Researcher: The target is a TPR repeat-containing protein from Leptolyngbya, possibly just one domain of it, and the binder is an antibody Fv.

The target sequence is: MNRLEQGCECCQQGEFLTAIAHFDQAIQADPTCATAWNYRGNALSGLKRYAEALRDYDQAVFLKPDYHAAWFNRGAMLTEMAAYGNAIASYDRAIQHKPDPVYLHARASIGIKQQLIFT

The starting design is: VH: QVQLQESGPGLVAPSQSLSITCTVSGFSLTDYDVNWVRQPPGKGLEWLGMIWFNGNTYYNSALKSRLSISKDNSKSQVFLKMNSLHTDDTARYYCARTQGDALLYWGQGTTLTVSS VL: DIVLTQSPASLSASVGETVTITCRASGNIGIELAWYQQKQGKSPQLLVYYARFLADGVPSRFSGSGSGTQYSLKINSLQPDDFGSYYCQHNLDYTYTFGGGTKLEIK

Predicted complex (target, then binder):
Amino acid sequence: MNRLEQGCECCQQGEFLTAIAHFDQAIQADPTCATAWNYRGNALSGLKRYAEALRDYDQAVFLKPDYHAAWFNRGAMLTEMAAYGNAIASYDRAIQHKPDPVYLHARASIGIKQQLIFT
Amino acid sequence: QVQLQESGPGLVAPSQSLSITCTVSGFSLTDYDVNWVRQPPGKGLEWLGMIWFNGNTYYNSALKSRLSISKDNSKSQVFLKMNSLHTDDTARYYCARTQGDALLYWGQGTTLTVSS
Amino acid sequence: DIVLTQSPASLSASVGETVTITCRASGNIGIELAWYQQKQGKSPQLLVYYARFLADGVPSRFSGSGSGTQYSLKINSLQPDDFGSYYCQHNLDYTYTFGGGTKLEIK
Repeated sequence: MNRLEQGCECCQQGEFLTAIAHFDQAIQADPTCATAWNYRGNALSGLKRYAEALRDYDQAVFLKPDYHAAWFNRGAMLTEMAAYGNAIASYDRAIQHKPDPVYLHARASIGIKQQLIFT
Repeated sequence: QVQLQESGPGLVAPSQSLSITCTVSGFSLTDYDVNWVRQPPGKGLEWLGMIWFNGNTYYNSALKSRLSISKDNSKSQVFLKMNSLHTDDTARYYCARTQGDALLYWGQGTTLTVSS
Repeated sequence: DIVLTQSPASLSASVGETVTITCRASGNIGIELAWYQQKQGKSPQLLVYYARFLADGVPSRFSGSGSGTQYSLKINSLQPDDFGSYYCQHNLDYTYTFGGGTKLEIK
């Protein structure tokens, strides 16, 4: 099982610190692997380490600008942060690359949350 | 190395049109959004609008009827056009690129004077 | 439209002091607020984004706080290089609105 698979399994079990250690090694071995940056972003977001997670997602989409899953994960994290305007913008970028029903639903759900903020 | 540089006419008469060019290097315009911000002498910053990586544009609602932003990805250039200039449009004009949903990289700005 | 009101409009302080600049939003913007420093004759520089995250290379004596409608930028142990103007900014609904600015003068 490679470092990415080991890290993903740890994330599924809620073992985010262990997951980050695996993703750290994957990034060290290949810093151009957009997938590794995205997965470390997910683990960091799971720990509510949002500044670090945002930098990792931004690195993932820098390496692969059409990485719609990374744009979506970034939007989901921004939703957890209550950064709804930028969550919508992140989801819209995911949708521009792939109009996935999951992305569309997540984007639509933000409209309700954003309405509550403005009232 | 990310760089942005504005160039424009310097001096324009009232009622004429403005065209300012932002030339970028160190990144592709197909990967990043670019924003326009201006600053009148001795005054604060005013956001004008932006163009997204995919060509979508968004504008300051107070100025939208006079503004147009476009780009040429192959030349690494973003264009700001503003019609029906007033003396109140006298300002330093900046282009800036987003990072982390904020304006991290700025050009030096170019001064526009609108005067008879 | 959300309006950002900064206070004070100007401030004088001595080296080594701690200062706080505030930004008030006319409606709830959550944590979607950034702070910029502009030294005279220079382009703005990002200090803080998402109300509290420091941009790379920003000294830890800067800190941002707040959410909803009230935000603060704090500068501990003021240095001569901190002289200039400070702007808050939000990026809600695909728009970026700046506050009116705060001019910080060193005594």

Where is the site?

Modeller: It is a mostly helical surface, involving target residues from Tyr50 to His97. Numbering is sequential along each chain, not by an antibody scheme. All structures and binding changes here are a computer model's assessment of predicted interfaces, not measurements.

Researcher: What does light Y94W do?

Modeller: It is predicted to impair binding severely. Light Tyr94, in CDR-L3, rests against target Ala89 and hydrogen-bonds to Asp92. Tryptophan gives no reliable pose, perhaps because it is bulkier and lacks that hydroxyl.

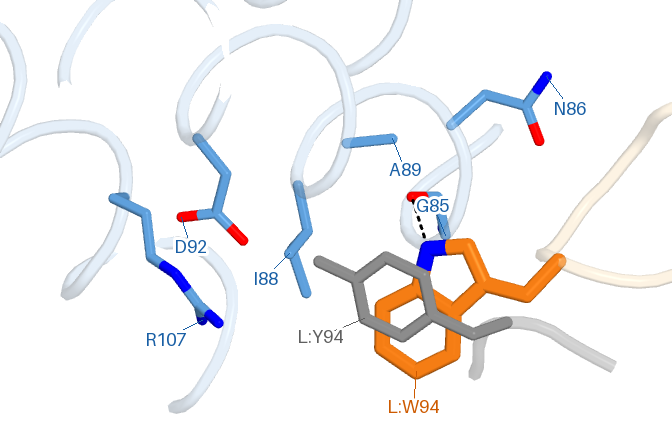
Light Y94W near target Ala89 and Asp92, with the old side chain gray, the new one orange and target residues blue. In every panel, a dashed line is a polar contact in that particular model; the text goes by what most predictions agree on, which may be fewer bonds.

Researcher: And light F53P, in CDR-L2?

Modeller: The modelled interaction gets much weaker. Light Phe53 lies against target Tyr50, Ala51 and Met81, and the proline variant cannot be placed with confidence. Proline probably both loses that broad hydrophobic surface and constrains the loop.

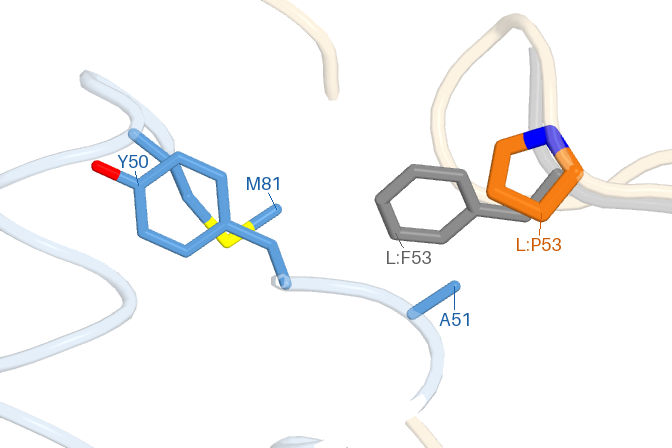
Light F53P, overlaid on the earlier pose, beside target Tyr50, Ala51 and Met81.

Researcher: What about heavy D33S with light D93R?

Modeller: That candidate is far less likely to bind, by the model. Heavy Asp33 forms a salt bridge with target Arg93, while light Asp93 only grazes target Gly85 and Gln114. No dependable pose remains. Removing acids and adding a base may suit this arginine-bearing surface poorly, but neither mutation is isolated.

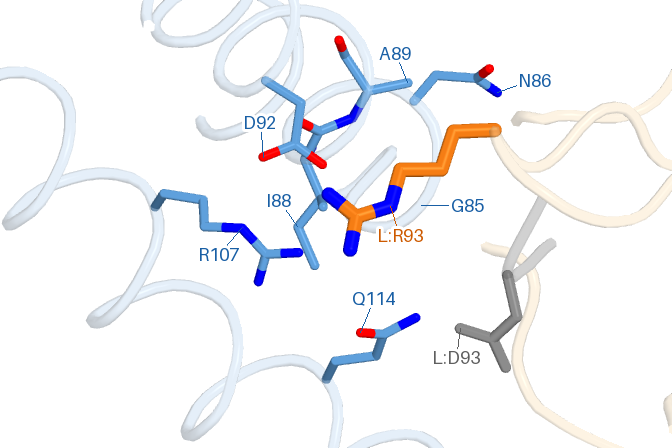
Light D93R, overlaid on the earlier pose, near target Gly85, Arg107 and Gln114.

Researcher: How does heavy W52N fare alongside light N91Q?

Modeller: Predicted binding is badly impaired. Heavy Trp52 covers target Ala89, Asp92 and Arg93, and light Asn91 hydrogen-bonds to target Asn86. The variant's placement is uncertain. Losing the large ring or lengthening the amide could each be responsible.

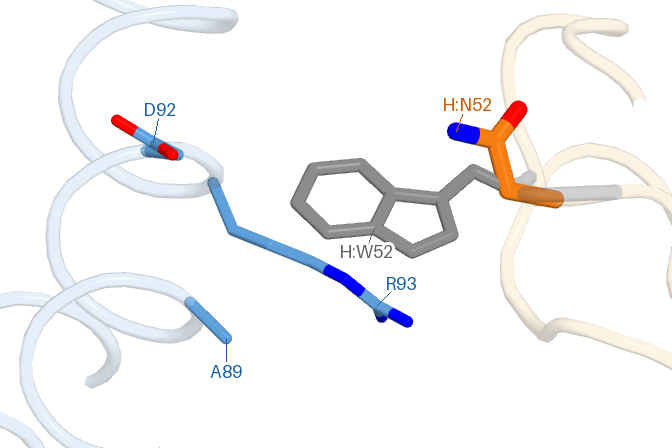
Heavy W52N beside target Ala89, Asp92 and Arg93.

Researcher: Suppose heavy D31S is combined with light L92I and D93N.

Modeller: The modelled interaction gets much stronger, and this becomes the running best. Heavy Ser31 touches target Pro65 as the aspartate does. Light Ile92 still only brushes the target, and light Asn93 makes no lasting contact. Elsewhere, light Asp56 gains a salt bridge with target Arg55. Shedding unpaired negative charges may help, though no single mutation can be credited.

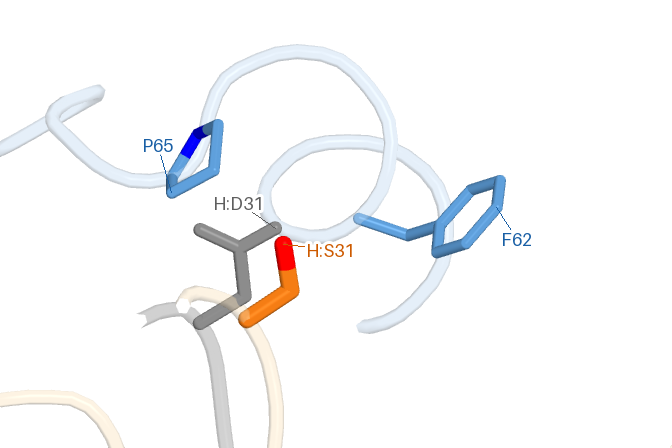
Heavy D31S near target Phe62 and Pro65.

Researcher: On that background, what does heavy Y32I do?

Modeller: It is predicted to impair binding. Heavy Tyr32, in CDR-H1, leans on target Phe62, and isoleucine loses that contact. The pose shifts: light Tyr50 gains a hydrogen bond to target Asp58, while the heavy Gly100 backbone loses its own, and heavy Asp101 leaves target Asn86. The aromatic pairing seems to help seat the heavy chain.

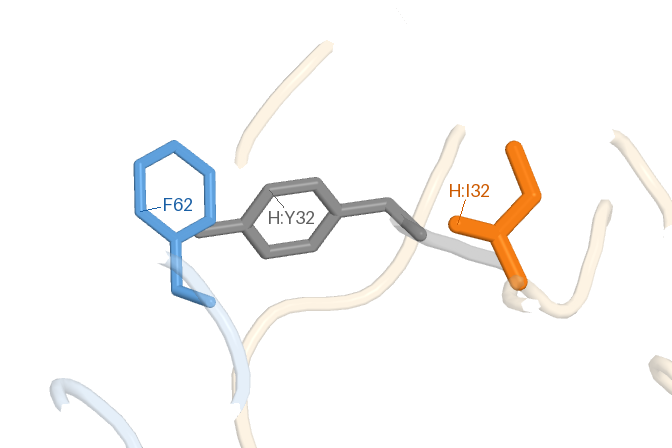
Heavy Y32I beside target Phe62.

Researcher: What happens with light R52F?

Modeller: By the model, binding becomes much less likely. Light Arg52, in CDR-L2, has no persistent target contact, yet phenylalanine there leaves no trustworthy pose. The contacts don't explain this.

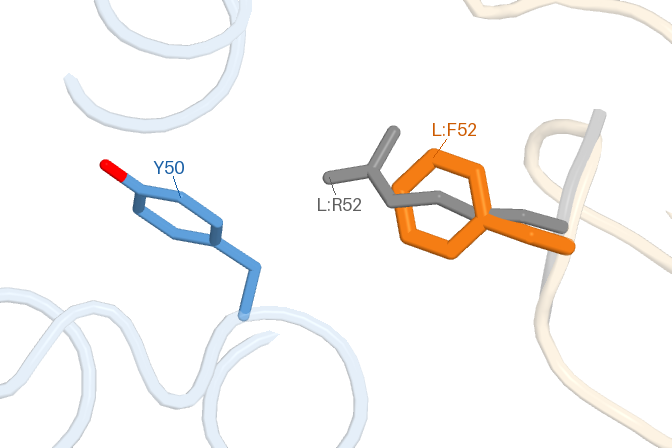
Light R52F, overlaid on the earlier pose, near target Tyr50.

Researcher: And light F53W together with light Y94K?

Modeller: The modelled interaction gets weaker. Light Trp53 keeps the phenylalanine's contacts with target Tyr50, Ala51 and Met81. Light Lys94 gives up the tyrosine's hold on target Ala89 and Asp92 and brings positive charge near Arg107, while heavy Trp52 loses target Arg93. The lysine is the likelier culprit, by inference.

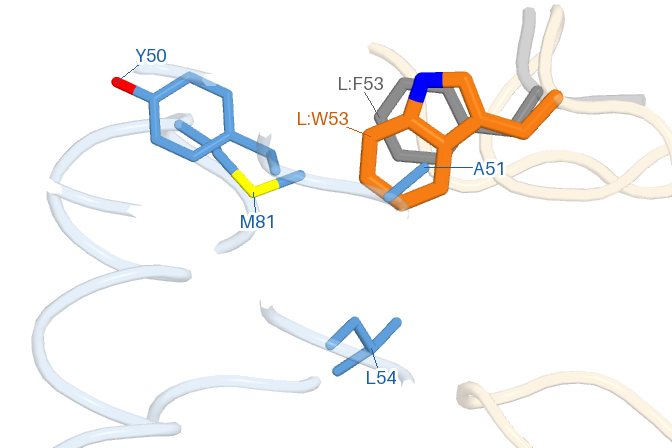
Light F53W among target Tyr50, Ala51, Leu54 and Met81.

Researcher: What of light Y49W, F53V and Y94V together?

Modeller: They are predicted to impair binding greatly. In the running best, light Tyr49, a framework residue, skims target Ala51, Leu54 and Arg55, while light Phe53 and Tyr94 make their original contacts. The variant has no well-defined pose. The small valines probably cannot replace those rings, though the added tryptophan may contribute.

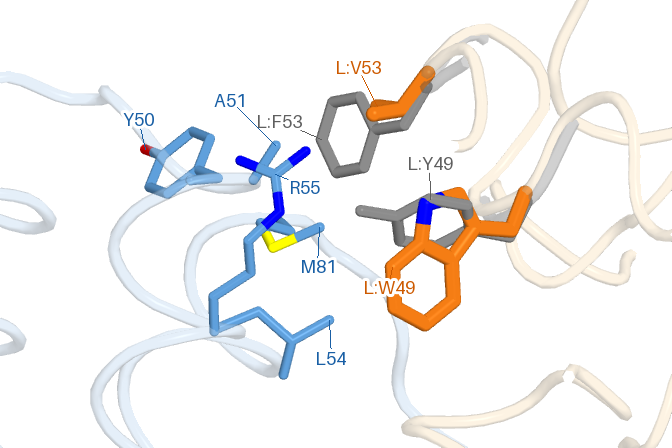
Light F53V and Y49W, overlaid on the earlier pose, near target Tyr50, Ala51, Leu54, Arg55 and Met81.

Researcher: How about light I31V with light R52K?

Modeller: Predicted binding is about unchanged, so the running best stays. Light Ile31, in CDR-L1, sits against target Met81 and Ala83, which the shorter valine scarcely reaches. Light Lys52, like the arginine, stays clear of the target. Light Asn91 gains a backbone hydrogen bond with target Asn86 and light Asp56 loses its salt bridge, changes that may offset each other.

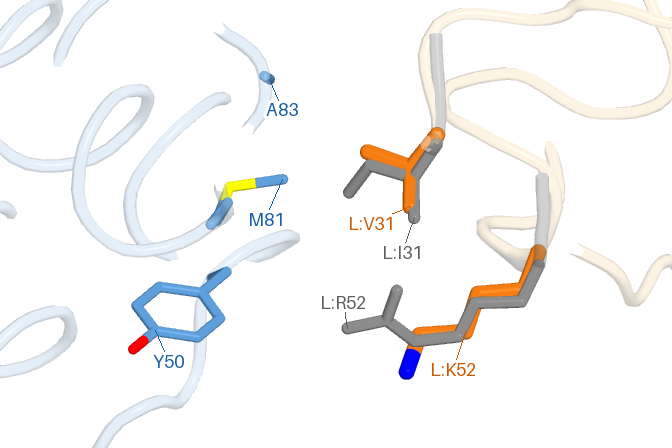
Light I31V and R52K near target Tyr50, Met81 and Ala83.

Researcher: What comes of heavy G100I with light R52S?

Modeller: The pair is predicted to improve binding and is carried forward. Heavy Ile100, in CDR-H3, keeps glycine's backbone hydrogen bond to target Asp58 and adds hydrophobic contact with Leu54. Light Ser52 remains off the interface. Heavy Trp52 gains contact with target Asp92, and the light Asp56 salt bridge goes. The Leu54 contact is a plausible cause, but it is not isolated.

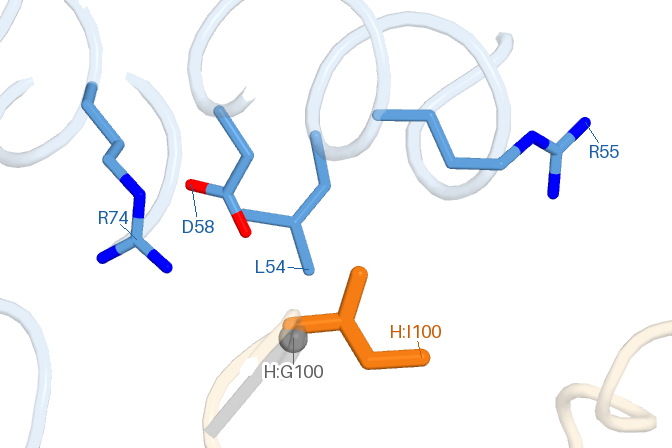
Heavy G100I among target Leu54, Arg55, Asp58 and Arg74.

Researcher: What if heavy W52S and F53W accompany the reversal, heavy I100G?

Modeller: The modelled interaction stays about level, and the running best is kept. Heavy Ser52 loses target Asp92, heavy Gly100 loses Leu54 but keeps its backbone bond, and heavy Asp33 loses its salt bridge. Heavy Trp53 meets target Arg93, Gln96 and His97, as the phenylalanine does. Its larger ring might compensate, but the contacts don't show why these losses cost so little.

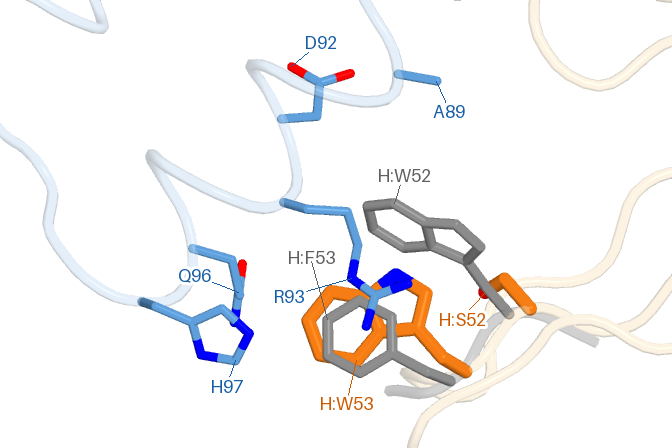
Heavy F53W and W52S beside target Ala89, Asp92, Arg93, Gln96 and His97.

Researcher: And heavy S31D with light I31K?

Modeller: This candidate is much less likely to bind, by the model. In the running best, heavy Ser31 touches target Pro65 and has a backbone hydrogen bond with Arg93, and light Ile31 contacts target Met81. No credible pose emerges. Both mutations put charge beside nonpolar residues, which may be costly, although the starting design does hold a pose with heavy Asp31.

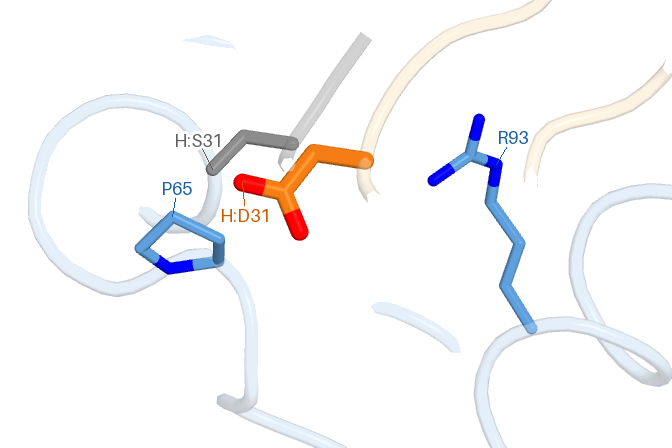
Heavy S31D near target Pro65 and Arg93.

Researcher: How does heavy F53W do with light I31V and Y49D?

Modeller: The modelled interaction gets far weaker. Heavy Trp53 keeps target Arg93 and Gln96 but loses His97, light Val31 trades target Met81 for Ala83, and light Asp49 loses the tyrosine's contact with target Leu54. Heavy Ile100 gains contact with target Asp58, while heavy Trp52 loses Asp92. Heavy F53W and light I31V each appear in neutral candidates, so suspicion falls on the aspartate replacing a ring beside a leucine.

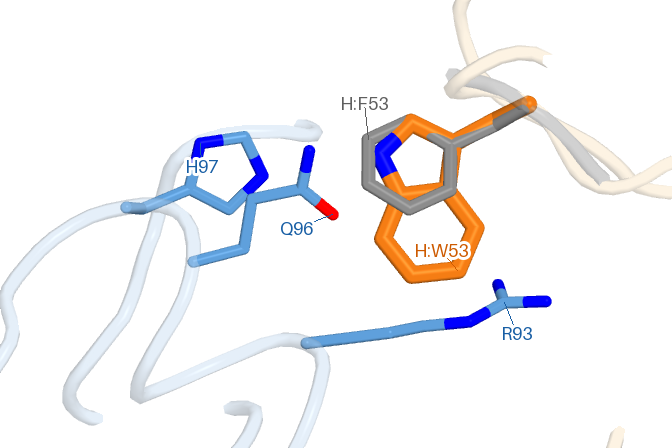
Heavy F53W beside target Arg93, Gln96 and His97.

Researcher: What does heavy D33E do alone?

Modeller: It makes binding more likely, by the model, and joins the running best. Heavy Asp33, in CDR-H1, has the salt bridge with target Arg93, whereas the longer glutamate only grazes that arginine. The contacts don't account for the gain, but it suggests the bridge is dispensable.

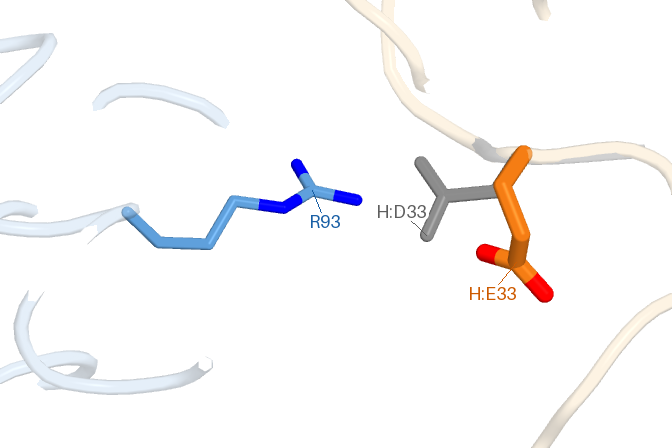
Heavy D33E beside target Arg93.

Researcher: And light I29E, Y50R and Y94D together?

Modeller: Predicted binding is heavily impaired. Light Ile29 has no regular target contact, but light Tyr50 nestles against target Leu54, Leu78, Met81 and Ala83 and hydrogen-bonds to Asn86, and light Tyr94 bonds to target Asp92. The variant cannot be confidently placed. Arginine in a hydrophobic patch and an acid facing another acid are both plausible causes.

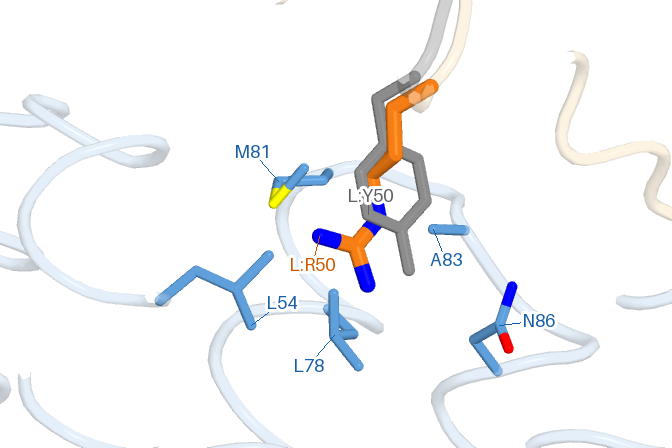
Light Y50R, overlaid on the earlier pose, among target Leu54, Leu78, Met81, Ala83 and Asn86.

Researcher: Which design is best overall?

Modeller: The one with heavy D31S, D33E and G100I and light R52S, L92I and D93N. Its modelled interaction is much stronger than the starting design's, and the interface is predicted with confidence.

Its sequence is: VH: QVQLQESGPGLVAPSQSLSITCTVSGFSLTSYEVNWVRQPPGKGLEWLGMIWFNGNTYYNSALKSRLSISKDNSKSQVFLKMNSLHTDDTARYYCARTQIDALLYWGQGTTLTVSS VL: DIVLTQSPASLSASVGETVTITCRASGNIGIELAWYQQKQGKSPQLLVYYASFLADGVPSRFSGSGSGTQYSLKINSLQPDDFGSYYCQHNINYTYTFGGGTKLEIK

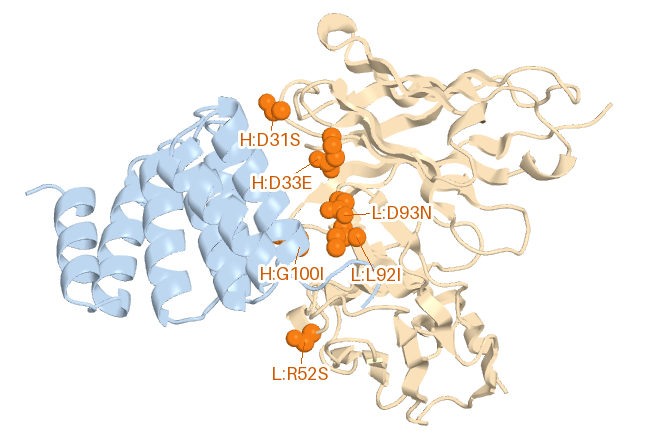
The final complex, with the target pale blue, the binder pale orange and side chains that differ from the start as orange spheres.

Researcher: So what does this target want from a binder?

Modeller: The predictions favor aromatic rings on its exposed hydrophobic surfaces: light Tyr50 and Phe53 on the patch around target Met81, heavy Tyr32 against target Phe62, and light Tyr94 over target Ala89, bonding to Asp92. Heavy Trp52 and Phe53 cover the helix around target Arg93, though that region looks more adaptable. Aliphatic side chains fit at light Ile31 and heavy Ile100.

The modelled polar anchors are heavy Asp101 pairing with target Arg74, heavy Gln99 and the heavy Ile100 backbone bonding to target Asp58, and light Glu32, Tyr50 and Asn91 bonding to target Asn86. Only some of these are probed by mutation.

The better designs also have neutral residues at heavy 31 and light 93, and glutamate at heavy 33. The predictions argue against replacing light Tyr94, losing the ring at heavy 32 or light 53, putting phenylalanine at light 52, and bringing charge against the hydrophobic patch.